Student: The target is a bacterial DUF721 domain-containing protein: MKQLGEIIRATLKELGIEKPIQQYEALVVWPKVAGEKIAAVTEPRHIINGKLFIKVHNAAWRNELIFHRSELIRKMNQQIGRTVVREIILI

The starting nanobody, numbered sequentially like the target, is: QVQLVETGGGLVQTGGSLRLSCKASGRISDILSMGWFRQAPGKERDFVAKIYWVEGLRTYADSVKGRFTISRDNASNMVYLLMNNLKPEDTAVYYCAALKIILLPNGNFTADDYWGQGTQVTVSS

What is the site like?

Tutor: It combines a helical surface, including the target's P20, Y24, V28 and P31, with a strand carrying E43, R45 and H46. All structures and binding effects here are computed estimates that only experiments could confirm. Each step alters the working design, the best nanobody so far, and its swaps stay only if it scores higher.

Student: What does K50F + R58Y do in CDR2?

Tutor: It scores below the starting design. Binder K50 hydrogen-bonds to the backbone of target A39 and T42, which phenylalanine's side chain cannot do, while binder R58 only grazes target E36. The variant has no reliable placement, so that explanation is an inference.

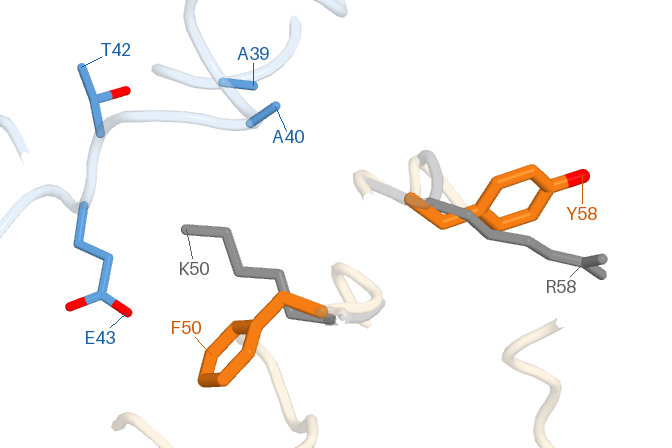
K50F + R58Y overlaid on the earlier pose near target A39, T42 and E43, with old side chains gray, new ones orange and target residues blue. These views use one predicted model apiece and draw its polar contacts as dashes; the text goes by what most predictions agree on, which may be fewer bonds.

Student: And Y52R + D113M?

Tutor: The pair is predicted to be harmful. In CDR2, Y52 rests against target P31, and in CDR3, D113 forms a salt bridge with target R45. Giving up a ring against proline and a charge pair could both matter, but the new pose is uncertain.

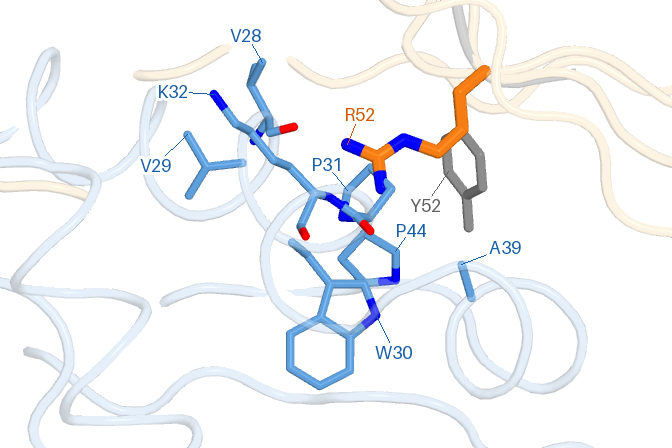
Y52R overlaid on the earlier pose, near target P31 and K32.

Student: What about L32Y + L57E + L99P, one in each CDR?

Tutor: They are predicted to diminish binding. These leucines touch target P44, P31 with E36, and E43, respectively. Glutamate may be repelled by E36, and proline may distort CDR3, though no dependable pose shows either.

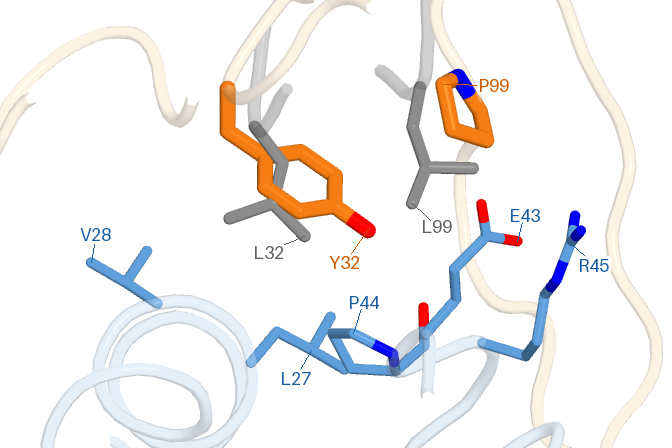
L32Y + L99P overlaid on the earlier pose, near target E43 and P44.

Student: How does K50R + V54H + N108Q fare?

Tutor: It scores about level and is not kept. Arginine could still donate hydrogen bonds as K50 does, and glutamine retains the amide of N108, which skims target Q23, I47 and I48. Histidine replaces a valine against target V28. The placement is doubtful, so this is weak evidence of tolerance.

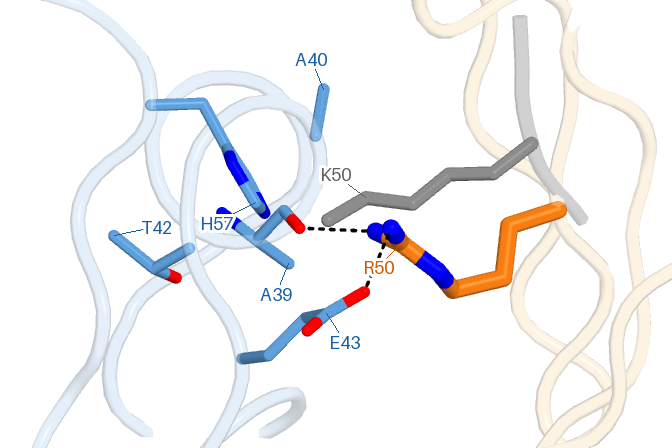
K50R near target A39, T42 and E43.

Student: K50G + L57F + D113Q?

Tutor: That scores below the working design, with an unresolved pose. Glycine removes the amine reaching the target's backbone, phenylalanine adds bulk by target P31, and glutamine lacks the charge to pair with target R45. Any could be responsible.

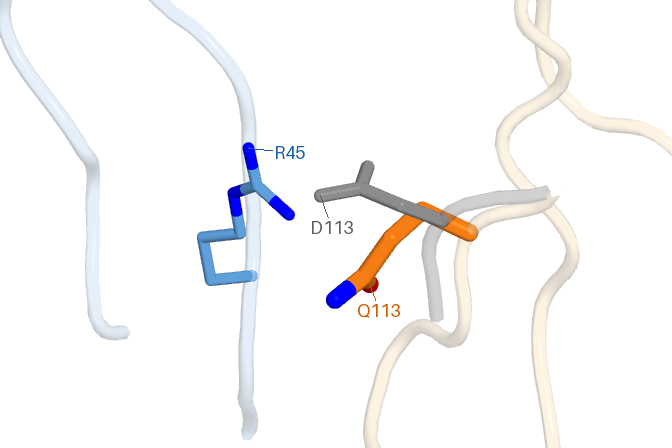
D113Q overlaid on the earlier pose, beside target R45.

Student: What happens with F109N + D113I in CDR3?

Tutor: Predicted binding diminishes, and the placement is again unreliable. F109 covers target P20 and Y24, a nonpolar patch that probably suits asparagine poorly. Isoleucine also forfeits the salt bridge to target R45.

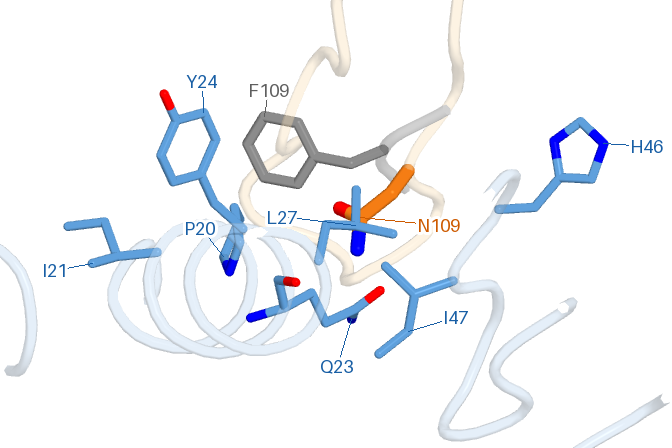
F109N overlaid on the earlier pose, near target P20, Y24 and L27.

Student: And D30W + Y52N + L57N?

Tutor: This set is predicted to be harmful. D30 in CDR1 hydrogen-bonds to target Y24, a role bulky tryptophan is unlikely to copy. The asparagines offer less nonpolar surface to target P31. Where the variant sits remains unclear.

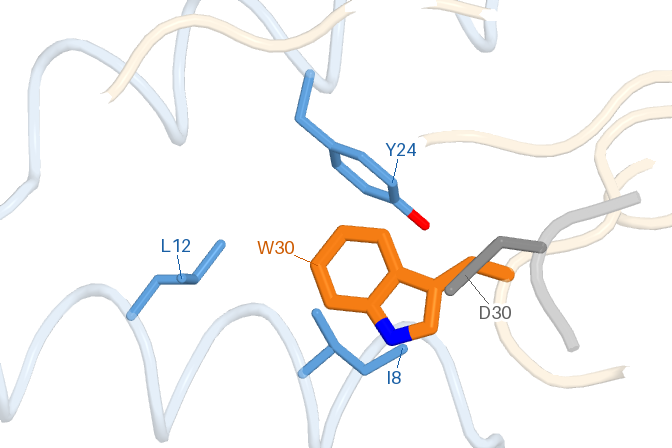
D30W near target I8, L12 and Y24.

Student: What about D30K + L32P + G107I?

Tutor: It scores below the working design, still the starting sequence. Lysine cannot accept a hydrogen bond from target Y24, proline constrains CDR1 near target P44, and isoleucine stiffens CDR3 where glycine brushes target P20. Lacking a trustworthy pose, these are only possible causes.

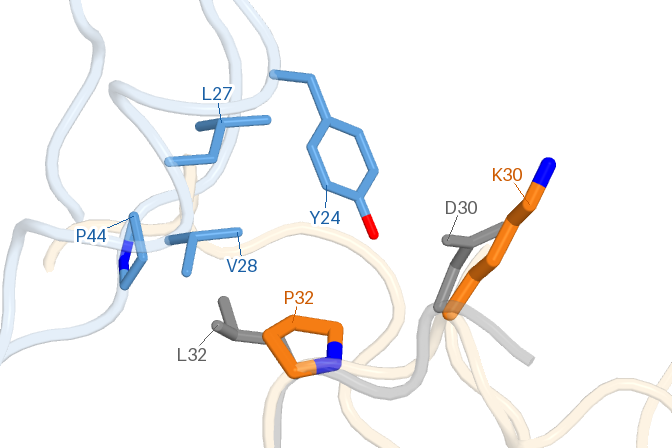
D30K + L32P overlaid on the earlier pose, near target Y24 and P44.

Student: How about F109L + T110S?

Tutor: This is predicted to boost binding, and it becomes the working design. Leucine keeps the contacts with target P20 and Y24, adds Q23, and hydrogen-bonds to Q23 through its backbone. Serine gives up threonine's hydrogen bonds to target R45 and H46. A better fit for leucine may outweigh that loss, but neither swap appears alone.

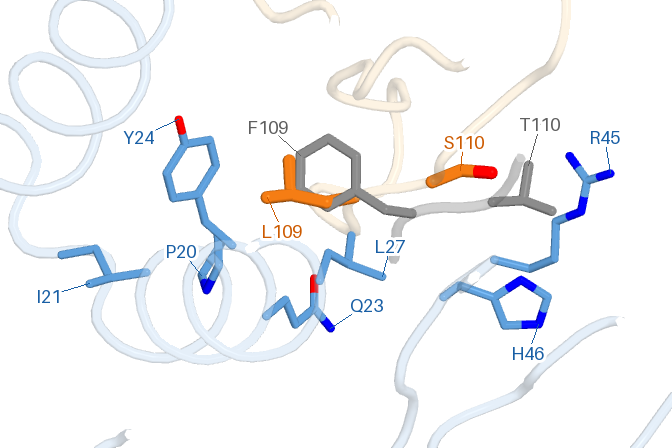
F109L + T110S among target P20, Q23, Y24, R45 and H46.

Student: Next, E55V + R58K + L99F?

Tutor: It scores far above the working design and replaces it. E55 hardly reaches the target, whereas valine settles against target P31, plausibly a better match for that nonpolar ring. K58 stays marginal, and F99 touches target E43 as leucine does. Elsewhere, binder N106 and G107 gain backbone hydrogen bonds to target K19 and Q23, binder D30 trades target I8 for Y24, and binder Y52 loses target A39. The gain may be spread across these adjustments.

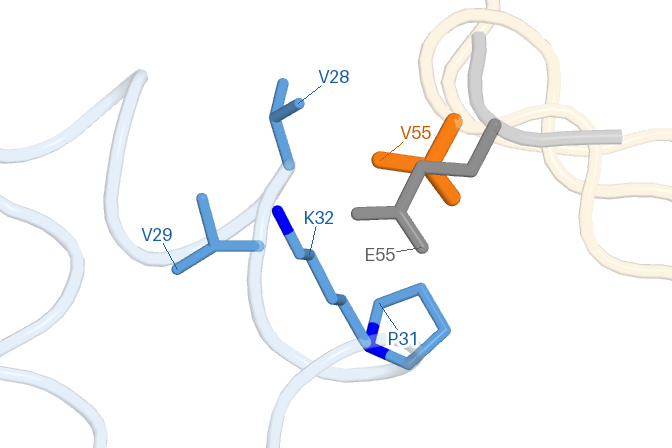
E55V beside target V28, P31 and K32.

Student: What does L57R + T59S + G107Q do?

Tutor: It is predicted to diminish binding sharply. R57 adds a hydrogen bond to the backbone of target P31 and contact with G35, and Q107 reaches target P20. However, the smaller S59 keeps only target A40, losing E36 and A39, and binder D30 lets go of target Y24. Those losses may outweigh the additions.

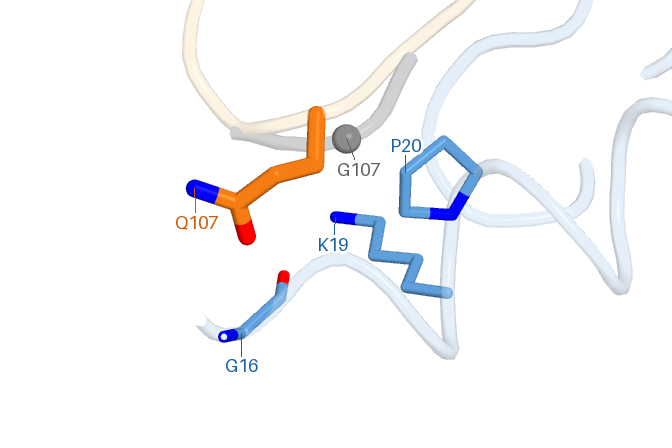
G107Q near target G16, K19 and P20.

Student: And L32M + I101S + N108T?

Tutor: That scores far below the working design, with no credible pose. L32 touches target V28 and P44, and I101 lies against target Y24 and L27, which serine would cover poorly. N108 now hydrogen-bonds to target Q23 and the N49 backbone, a span threonine may not manage.

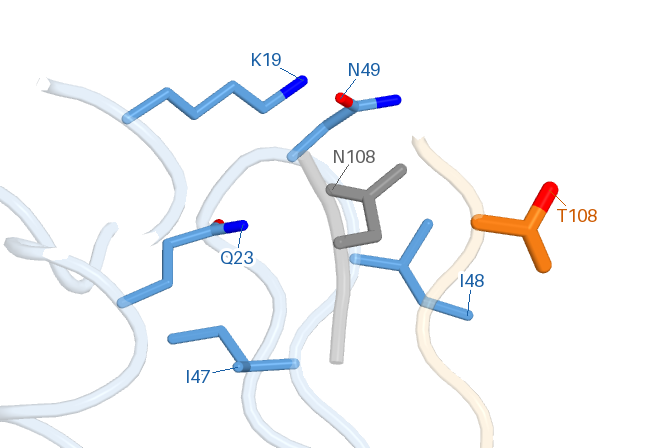
N108T overlaid on the earlier pose, near target Q23, I48 and N49.

Student: What about L32Y + N106W?

Tutor: The pair is predicted to be very harmful. The binder shifts, with Y32 hydrogen-bonding to target E25 instead of touching V28 and P44. W106 finds no stable partner, losing the bond to target K19, while binder D30 and T59 lose target Y24 and A39. Perhaps the large rings do not fit the earlier arrangement.

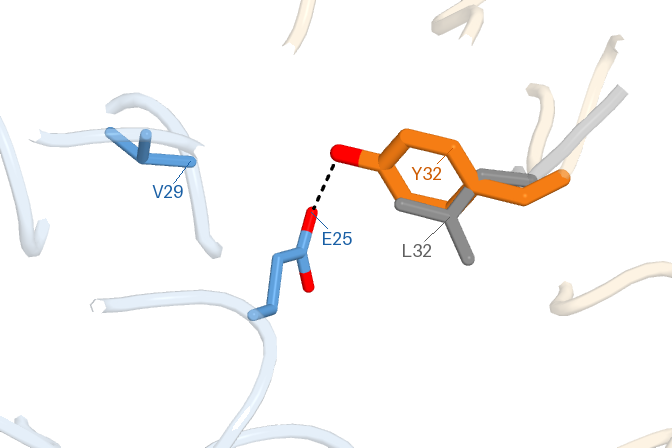
L32Y near target E25 and V29, with the old binder overlaid on the new pose.

Student: K50Y + N108S?

Tutor: Predicted binding diminishes greatly, and the pose is uncertain. K50 here bonds to the backbone of target T42 and forms a salt bridge with E43, which needs a charge tyrosine lacks. Serine may be too short to link target Q23 and N49.

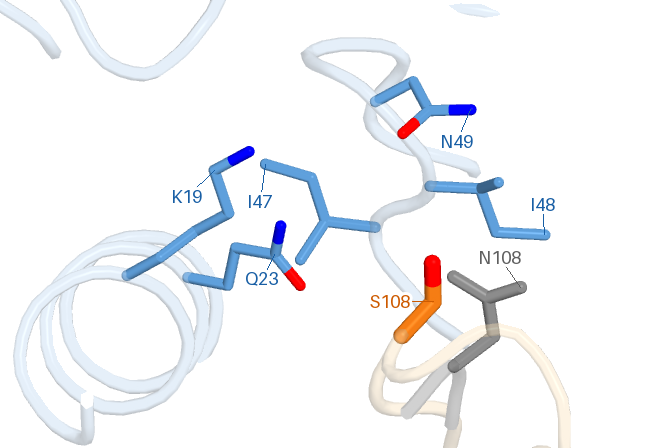
N108S near target Q23, I48 and N49.

Student: How does F99K + L104I + A111V fare in CDR3?

Tutor: It is predicted to be helpful and becomes the working design. K99 turns a simple contact with target E43 into a salt bridge, although target R45 carries a like charge nearby. V111 keeps alanine's backbone pairing with R45 and gains further hydrogen bonding there, perhaps because valine favors a strand shape. I104 only grazes target I48. Binder L103, N108 and S110 also gain contacts with target P20, N49 and H46, respectively, so the credit is shared.

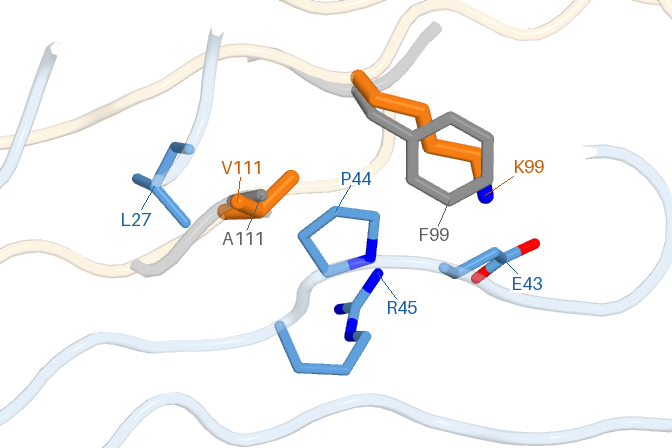
A111V + F99K near target E43, P44 and R45.

Student: And V54I + V55W?

Tutor: They are predicted to be harmless but bring no gain, so the valines stay. I54 still touches target V28. W55 trades target P31 for V28 and K32, hydrogen-bonding to the V28 backbone. This edge seems to have room for larger residues without rewarding them.

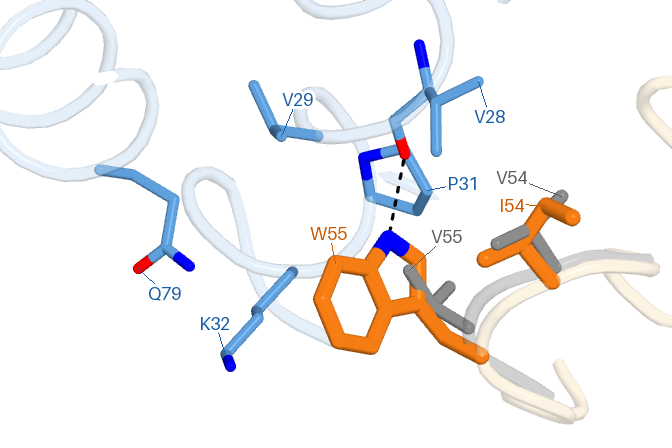
V55W + V54I near target V28, P31 and K32.

Student: What happens with L32N + L109G + S110G?

Tutor: The variant scores below the working design. G109 keeps the backbone pairing with target I47 but loses leucine's side-chain contacts with Q23, Y24, L27 and I47. N32 trades target P44 for a bond to the L27 backbone, and G110 drops the bond to target H46. Binder D30 and L103 also lose target Y24 and P20. Reduced nonpolar contact is a likely cost.

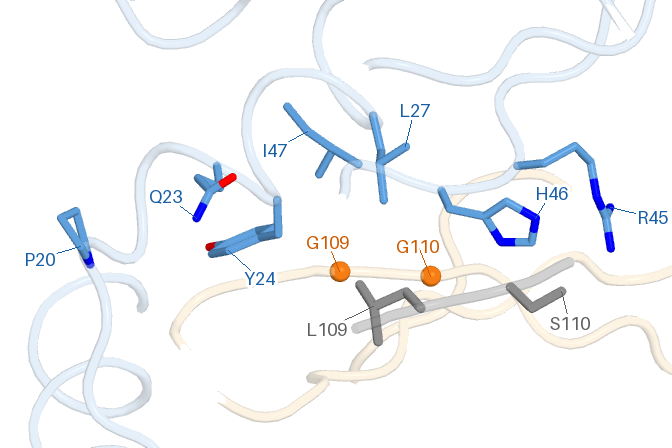
L109G + S110G near target Y24, L27, H46 and I47.

Student: And V55T + S110G?

Tutor: It scores about the same and is not adopted. T55 only brushes target P31, G110 loses the bond to target H46, and binder N108 loses one to target N49. These contacts seem dispensable, which suggests the previous step suffers mainly from L32N or L109G.

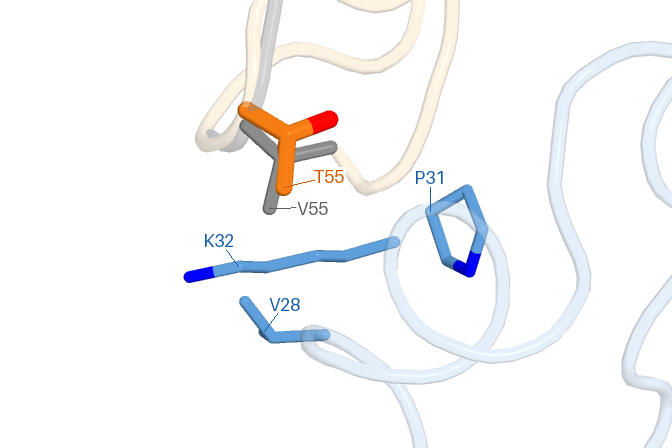
V55T near target V28, P31 and K32.

Student: Which design comes out best overall?

Tutor: The one reached with F99K + L104I + A111V. Relative to the start, it carries E55V + R58K + L99K + L104I + F109L + T110S + A111V, and it scores far above that sequence, with a confidently predicted interface. Its sequence is: QVQLVETGGGLVQTGGSLRLSCKASGRISDILSMGWFRQAPGKERDFVAKIYWVVGLKTYADSVKGRFTISRDNASNMVYLLMNNLKPEDTAVYYCAAKKIILIPNGNLSVDDYWGQGTQVTVSS

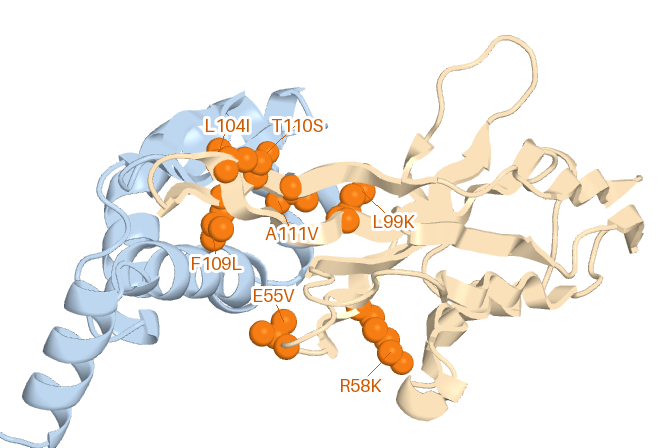
The final complex, with the target pale blue, the binder pale orange and side chains that differ from the start as orange spheres.

Student: So what does this target want from a binder?

Tutor: The predictions favor nonpolar cover for the target's helical surface: binder I101 and L109 against Y24 and L27, and binder Y52 and L57 against P31. Binder L32 at target P44 and T59 at A39 and A40 look worth keeping, while positions 54, 55 and 110 are more forgiving.

Along the target's strand, they favor backbone pairing from binder 109 and 111, plus complementary charges: K99 for target E43 and D113 for target R45. They also favor a long, positive hydrogen-bond donor at binder 50, an amide at 108 for target Q23 and N49, and D30 bonded to target Y24.

Variants fare poorly when they replace L32 or L57, neutralize 50 or 113, enlarge G107, or put small or polar residues at 101 or 109. Because the swaps all come in groups, these cautions are inferences from recurring or chemically plausible patterns.